# Side-chain changes in a minibinder against a 3-dehydroquinate synthase N-terminal domain-containing protein

The starting design was an 87-residue minibinder that laid its β-strands across a 3-dehydroquinate synthase N-terminal domain-containing protein from Erysipelotrichales. All structures and binding changes described here were predicted by computation, not observed in experiments.

Target sequence: MQTEKQQVYHCRGIVKQLNAYIKADKLLILCESDVPAEIKKDITAQFPEAACYTVPGTAHIKTFDHLEAIVRFLYQSGCQKDSSLLIIGNQQLKELGGFIASAYCCGIAYLYVPLTGNAAQHAASHFCGVDLMGIPDVLQSCHEPRMVFLDEDIFESEHNAA

Starting design: SEIVSVDVDPDKIEQLDITDDDGNIFAVSIYPDKIDGKTKYYVNAFYKLPGNKLKTRQAEFDSDSEGYLTFDFGDATLPLKLNFKDN

Co-folded model of the target and the binder:
């Protein structure tokens, strides 16, 4: 799995068609709590069997406490080497979720839907990191998302104006 | 089923595994988030099914709420009482 070429899709409305692109045997969803309800509904309806974990979008989430909670979710969901993690959120969540994906089962694929233009600018990056001892990104890994879905309709919504 | 009481701390992520009297296995994760001087709590609740399958539910609570919530997974329910710490 881990050597497949990255795909970056840039198309308005693509979040309504993720199931045409995502063919994972086991999909797990990690999303921000403040994802607009319509967007969350569109995505979850496409993957009704996927377990979903929600984190607060405004917290300082790149910590070991959040890492442990998310890893526990992966374990309880039966996450395996051929599982994929769909991350829907800001850049912090992508970097934390990507770090976890890089280490879990010696690496699992993750897929990324950024919610803002800011997050989209670096969405394809291999950079992942976790804060420790009050030091930002003191632990890092290089694990690029296998797929990135850039949907301009999301970036122009009032949710993303901040 | 019996209400599960959980003390929540605005500075910690609280995690529990719960088995009810019927043998149903649940897990709960409670995330605090401080917004404008208030703490909002995000709850992920999981009901474990055979074959490594999971039903998930979410809820949000402000620290000034009553703290009662029942998660209905259809074939099982999980009643919770969140006890918010003062300060």
């Amino acid at each position: 799995m881990q050597t497949e070429k990255q795909q970056v899709y840039h198309c308005r409305g693509i979040v309504k068609q993720l199931n045409a692109y995502i063919k994972a045997d086991k999909l797990l969803i990690l999303c921000e709590s403040d994802v607009p309800a319509e967007i969350k509904k569109d995505i979850t309806a496409q993957f009704p069997e996927a377990a979903c974990y929600t984190v607060p979008g405004t917290a300082h989430i790149k910590t070991f406490d959040h890492l442990e909670a998310i890893v526990r979710f992966l374990y309880q969901s039966g996450c395996q080497k051929d599982s994929s993690l769909l991350i829907i959120g800001n850049q912090q969540l992508k970097e934390l979720g990507g770090f976890i994906a890089s280490a879990y089962c010696c690496g699992i694929a993750y897929l990324y839907v950024p919610l803002t233009g800011n997050a989209a600018q670096h969405a394809a990056s291999h950079f992942c990191g976790v804060d420790l001892m009050g030091i930002p990104d003191v632990l890092q890994s290089c694990h690029e998302p296998r797929m990135v879905f850039l949907d301009e309709d999301i970036f122009e919504s009032e949710h993303n104006a901040a | 089923s019996e209400i599960v009481s959980v003390d929540v701390d605005p500075d910690k992520i609280e995690q529990l595994d719960i088995t009810d009297d019927d043998g149903n296995i649940f897990a709960v994760s409670i995330y605090p988030d401080k917004i404008d001087g208030k703490t909002k709590y995000y709850v992920n609740a999981f009901y474990k099914l055979p074959g490594n399958k999971l039903k998930t539910r979410q809820a949000e609570f402000d620290s000034d709420s009553e703290g009662y919530l029942t998660f209905d997974f259809g074939d099982a329910t999980l009643p919770l009482k969140l006890n918010f710490k003062d300060n």

At the centre, binder Ser29, Tyr31, Asn44 and Phe46 gathered around Tyr53 on a target strand, while binder Asn44 and Gln58 hydrogen-bonded to that strand's backbone. Binder Ile13, Gln15, Asp17 and Leu54 followed a target helix, with Asp17 forming a salt bridge to target Arg72. Binder Asp33 and Tyr42 met the target loop at Pro56.

Each trial altered the working design, meaning the best design so far, and was compared with it.

## Trial 1: Phe61Ile

Phe61Ile replaced a ring on the binder's fifth strand that had no lasting target contact. The change seemed to help predicted binding and was kept. Isoleucine made no lasting contact either. Binder Thr56 now touched target Cys52, but the contacts did not clearly explain the gain.

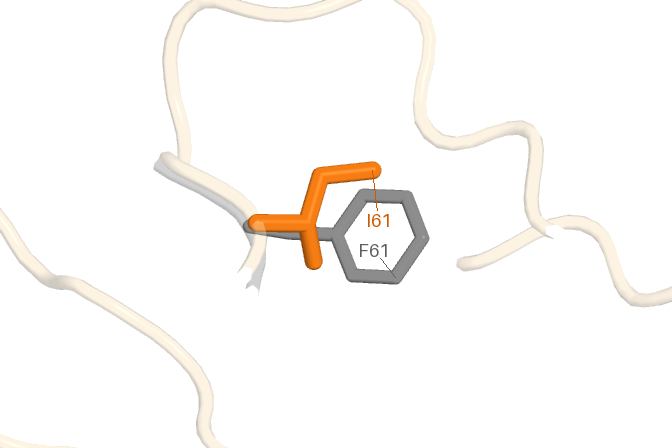
Phe61Ile, with the old side chain gray and the new one orange; target residues, blue elsewhere, are too distant to appear. These views use one predicted model apiece and draw its polar contacts as dashes; the text counts only contacts that most of the models share.

## Trial 2: Leu54Val

Leu54Val shortened a fifth-strand residue that rested against target Ala51, Gln76 and Ser77. Relative to the working design, this made a better predicted binder, and it was carried forward. Valine retained only Ser77, while binder Gln58 settled against target Cys52. Valine's preference for β-strands may have outweighed the lost contacts.

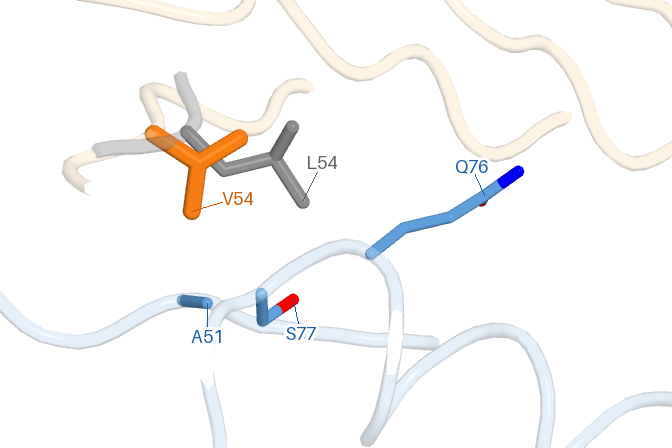
Leu54Val beside target Ala51, Gln76 and Ser77.

## Trial 3: Gln15Leu

Gln15Leu made a second-strand residue hydrophobic where it lay against target Arg72. The prediction placed it far below the working design, and it was dropped. Leucine touched target Glu68, Ala69 and Arg72, while binder Ile13 left Ala69. Leucine may have fitted poorly among its binder neighbours, though the contacts left the size of the loss unexplained.

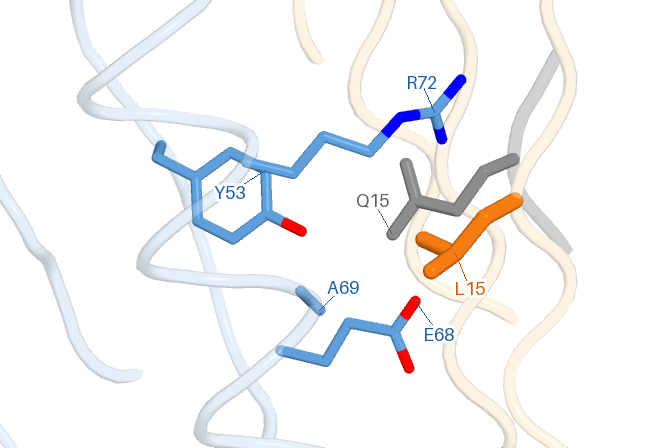
Gln15Leu with target Glu68, Ala69 and Arg72.

## Trial 4: Asp33Phe

Asp33Phe put a ring on the third strand, where aspartate touched target Pro56. It seemed to hurt modelled binding badly and was rejected. Phenylalanine still touched Pro56, but binder Gln58 lost its packing against target Cys52. This loop probably suited a small, polar partner.

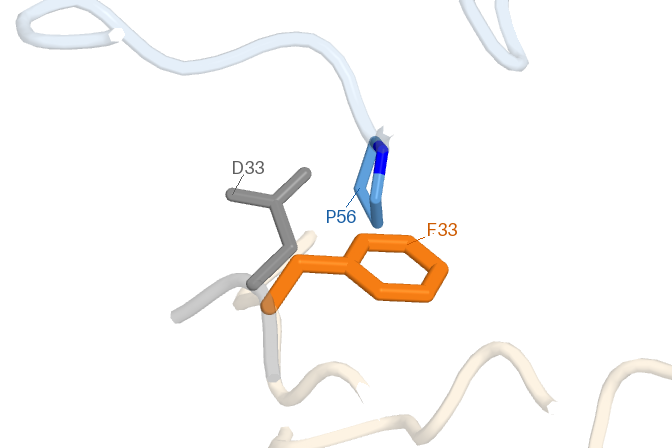
Asp33Phe next to target Pro56.

## Trial 5: Phe46Tyr

Phe46Tyr added a hydroxyl to a fourth-strand ring lying against target Tyr53 and Phe73. The variant was predicted to bind more poorly than the working design and was set aside. Tyrosine kept those partners and reached target Gln76, which also hydrogen-bonded to binder Lys48. The added bulk or polarity may have cost more than these contacts returned.

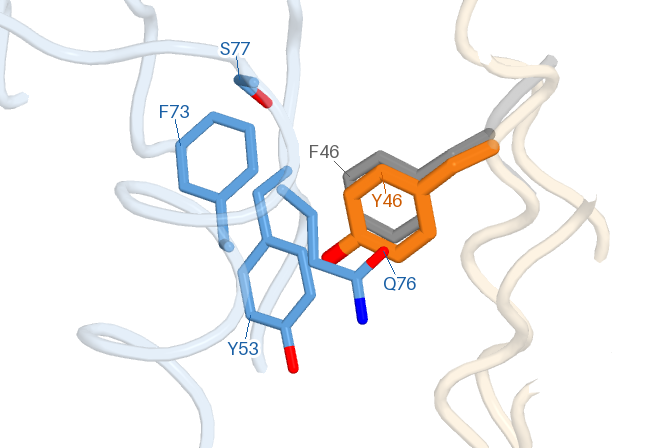
Phe46Tyr with target Tyr53, Phe73 and Gln76.

## Trial 6: Gln15Val

Gln15Val exchanged the glutamine beside target Arg72 for a short, branched residue. Its computed binding fell far below that of the working design, so glutamine stayed. No reliable pose emerged, leaving it a guess that valine was too short to lie along the arginine.

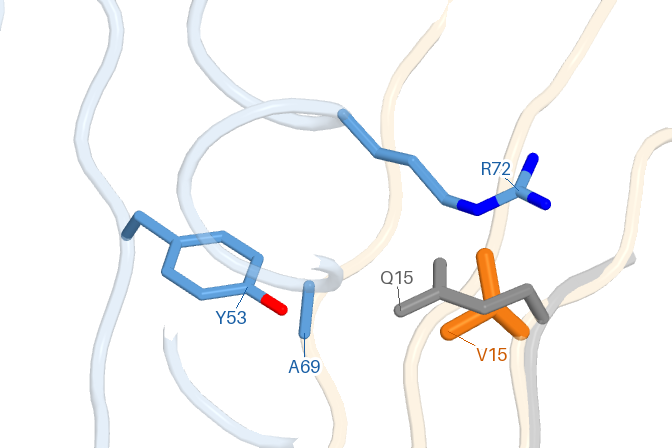
Gln15Val near target Tyr53, Ala69 and Arg72.

## Trial 7: Asp33Tyr

Asp33Tyr swapped the aspartate against target Pro56 for a hydroxyl-bearing ring. This appeared to weaken predicted binding sharply and was discarded. Tyrosine touched target Pro56 and Thr58, but binder Ile13 and Gln58 lost packing elsewhere. Since phenylalanine fared similarly, excess bulk or loss of the carboxylate was a plausible cause.

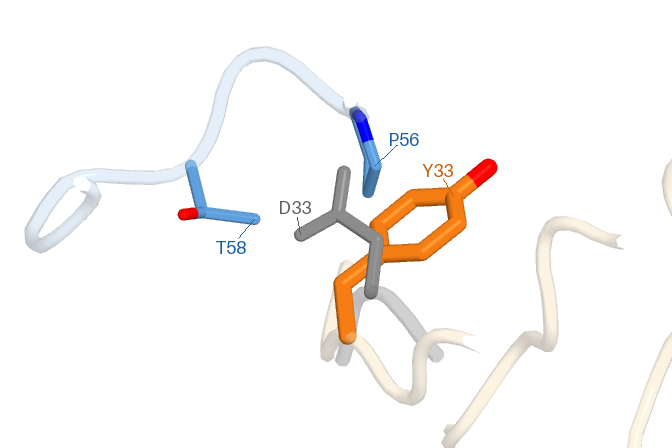
Asp33Tyr beside target Pro56 and Thr58.

## Trial 8: Tyr42Phe

Tyr42Phe removed the hydroxyl from a fourth-strand ring touching target Ser33 and Pro56. Compared with the working design, it gave a poorer predicted binder and was not kept. Phenylalanine preserved those contacts, although binder Tyr31 lost target Ala69. The hydroxyl may have suited the polar surroundings of the serine.

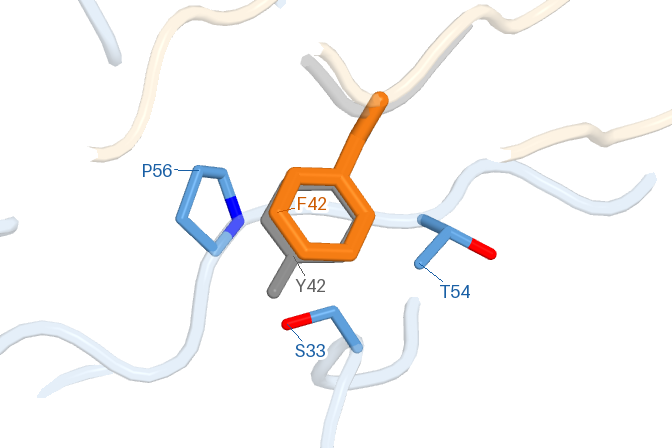
Tyr42Phe with target Ser33, Thr54 and Pro56.

## Trial 9: Ser29Tyr

Ser29Tyr enlarged a third-strand residue that nestled against target Tyr53 and hydrogen-bonded to it. Modelling put the variant far below the working design, and serine was retained. The binder could not be placed with confidence. A large ring probably had no room at this central position.

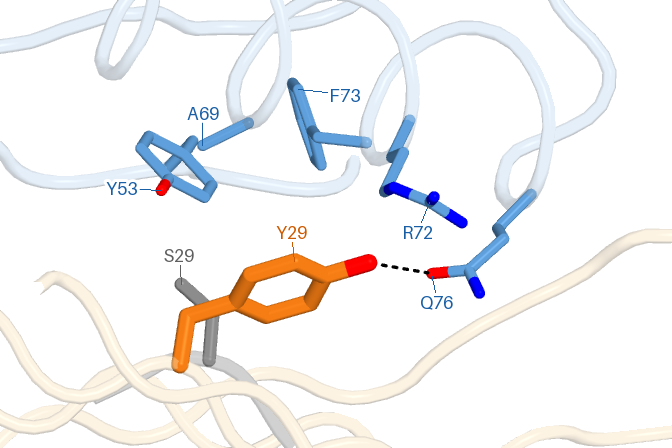
Ser29Tyr among target Tyr53, Arg72 and Phe73.

## Trial 10: Asn52Leu

Asn52Leu altered a binder loop residue whose backbone hydrogen-bonded to target Lys26. It seemed not to matter for predicted binding, so asparagine remained. Leucine kept the bond and also touched target Gln80. A backbone interaction can survive a side-chain swap, which may explain the tolerance.

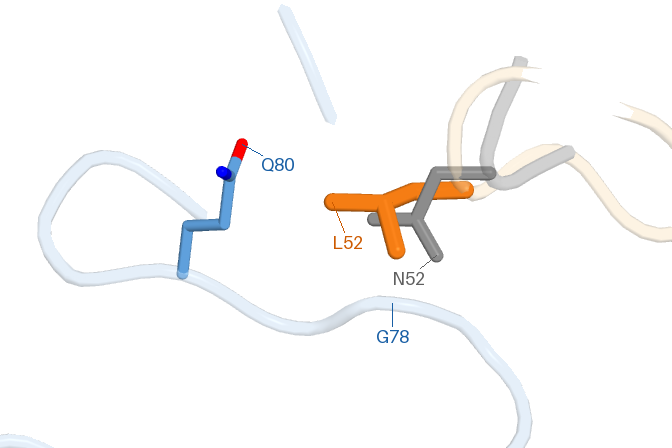
Asn52Leu near target Gly78 and Gln80.

## Trial 11: Gln58Asn

Gln58Asn shortened a fifth-strand amide that touched target Cys52 and hydrogen-bonded to its backbone. The variant was expected to bind less well than the working design and was dropped. Asparagine bonded to target Lys40 instead, suggesting that glutamine's extra methylene was needed to reach the strand.

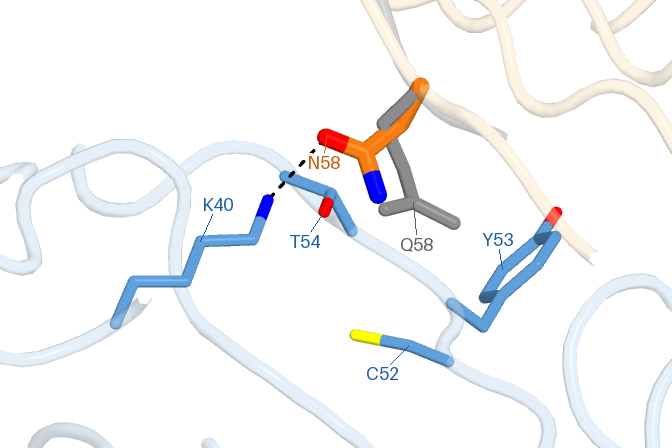
Gln58Asn with target Lys40 and Cys52.

## Trial 12: Thr56Lys

Thr56Lys introduced a long, charged residue on the fifth strand, where threonine touched target Ala51 and hydrogen-bonded to the Cys52 backbone. The calculation ranked it far below the working design, and it was rejected. No dependable pose resulted. Lysine probably crowded the target strand while giving up threonine's hydrogen bond.

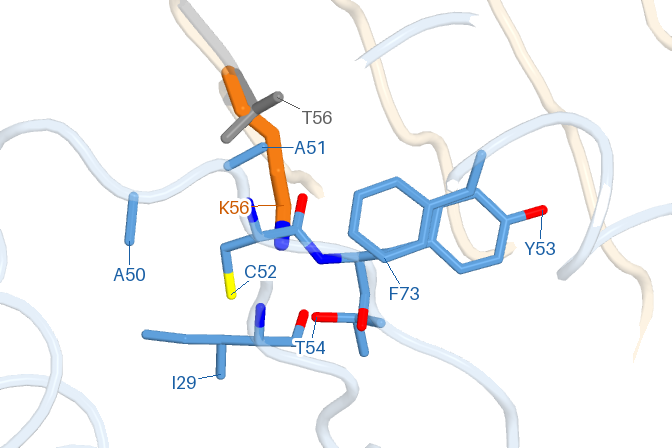
Thr56Lys laid onto the earlier design's pose, near target Ala51, Cys52 and Tyr53.

## Trial 13: Tyr42Arg

Tyr42Arg replaced the ring against target Ser33 and Pro56 with a flexible, positive side chain. It seemed to damage predicted binding severely, so tyrosine stayed. The binder's placement became uncertain. Aromatic rings pack well against proline, which may explain why arginine fared worse than phenylalanine.

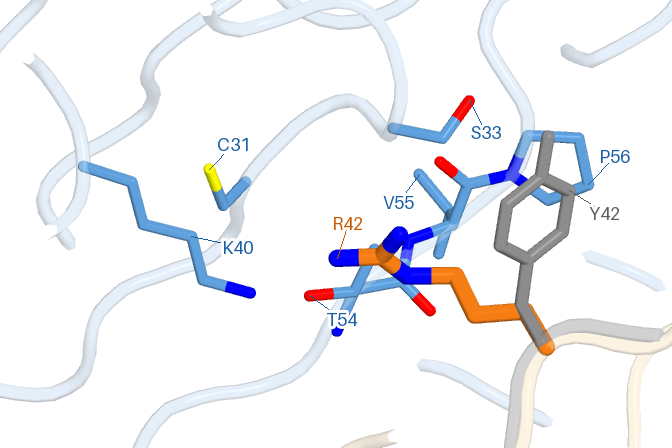
Tyr42Arg laid onto the earlier design's pose, near target Ser33, Lys40 and Pro56.

## Trial 14: Tyr31Leu

Tyr31Leu removed a third-strand ring spanning target Tyr53, Val55, Pro56, His66 and Ala69. The result was a better predicted binder and became the working design. Leucine kept all those partners except Ala69, and binder Asp33 gained contact with target Ala59. A smaller hydrophobic residue may have let the strand settle closer to the target loop.

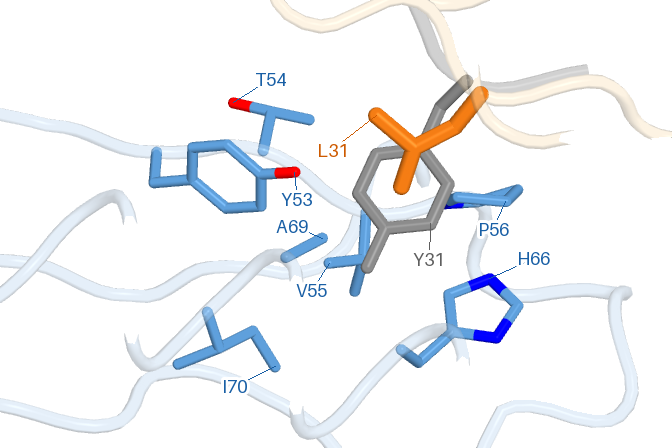
Tyr31Leu among target Tyr53, Val55, Pro56 and His66.

## Trial 15: Ile13Ser

Ile13Ser put a small, polar residue in the binder loop resting on target Asp65, His66 and Ala69. Its predicted binding lay far below that of the working design, and it was discarded. Serine hydrogen-bonded to Asp65 through backbone and side chain, but binder Asp33 lost target Thr58 and Ala59. The new bonds apparently could not replace isoleucine's packing.

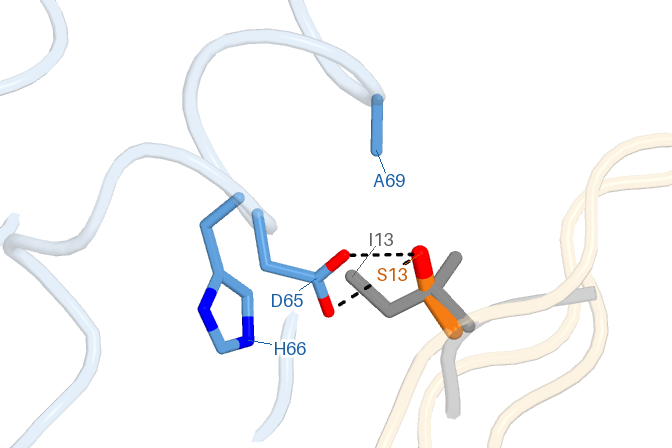
Ile13Ser beside target Asp65, His66 and Ala69.

## Trial 16: Gln15Leu

Gln15Leu again replaced the glutamine against target Arg72, now with binder Leu31 present. It seemed to make little difference to computed binding and was not adopted. Leucine again touched target Glu68, Ala69 and Arg72, and this time the backbones of binder Leu16 and Val28 hydrogen-bonded to Arg72. Only Tyr31Leu separated this variant from that of trial 3, so removing the ring may have allowed a compensating adjustment.

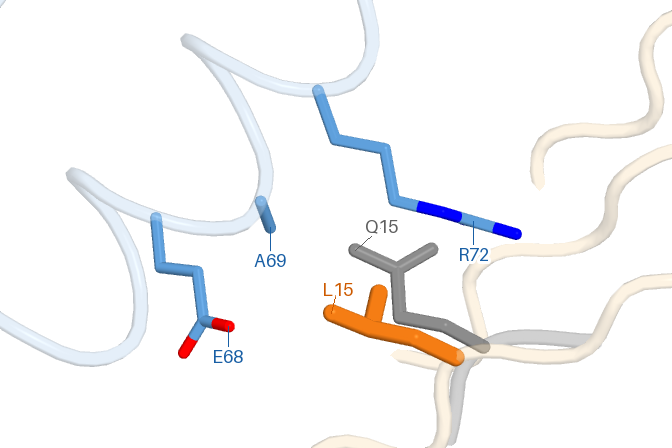
Gln15Leu alongside target Glu68, Ala69 and Arg72.

## Trial 17: Phe46Leu

Phe46Leu traded the fourth-strand ring against target Tyr53 and Phe73 for a smaller aliphatic group. Relative to the working design, it improved predicted binding and was kept. Leucine left those aromatic partners and touched target Gln76. Together with the tyrosine result, this suggested a preference for less bulk, though the contacts alone did not explain the gain.

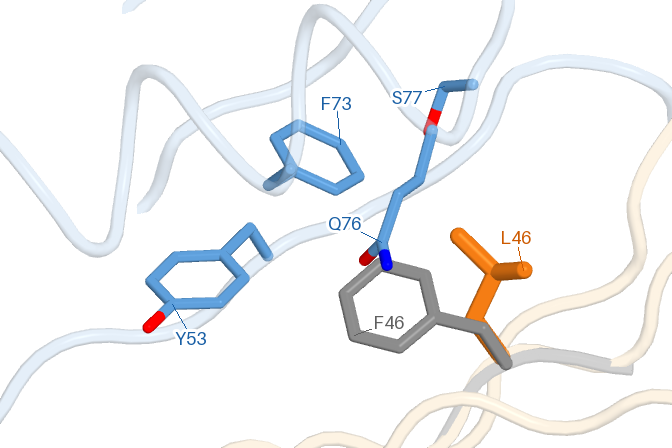
Phe46Leu with target Tyr53, Phe73 and Gln76.

## The final design: Tyr31Leu/Phe46Leu/Leu54Val/Phe61Ile

The best design overall carried Tyr31Leu/Phe46Leu/Leu54Val/Phe61Ile. It was predicted to bind far better than the start, with a confidently modelled interface.

Final design: SEIVSVDVDPDKIEQLDITDDDGNIFAVSILPDKIDGKTKYYVNALYKLPGNKVKTRQAEIDSDSEGYLTFDFGDATLPLKLNFKDN

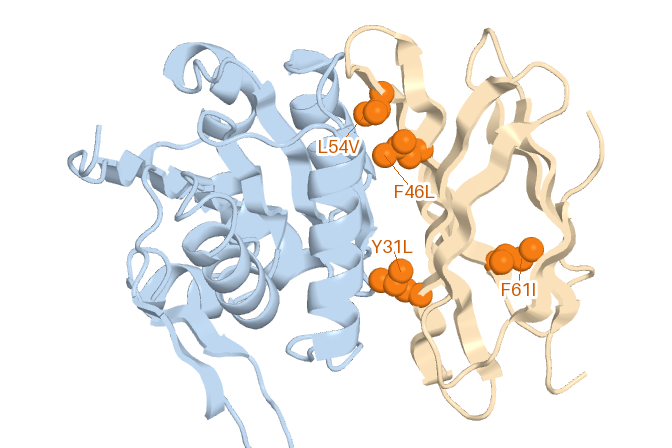
The whole final complex, with the target pale blue, the binder pale orange and side chains that differ from the start as orange spheres.

## What this target wants from a binder

The predictions favored moderately sized aliphatic residues on the binder's strands: Leu31 against target Tyr53, Val55 and Pro56, Leu46 against target Gln76, and Val54 against target Ser77. Binder Ile61 helped without lasting target contact.

Along the target helix, they favored hydrophobic packing from binder Ile13. Glutamine suited binder position 15, where leucine matched it only alongside Leu31. The salt bridge from binder Asp17 to target Arg72 persisted but was never tested.

At the target strand and loop, the preferred binder residues were a small Ser29, Thr56 and Gln58 with the reach to bond to the Cys52 backbone, a compact Asp33 bonding to target Thr58, and Tyr42 against target Pro56. Binder Asn44, also untested, bonded to the target Thr54 backbone.

The predictions argued against rings at binder positions 29, 33 and 46, long positive side chains at 42 and 56, and the shorter Ser13, Val15 and Asn58. Added contacts were a poor guide by themselves, since several favored changes touched less of the target.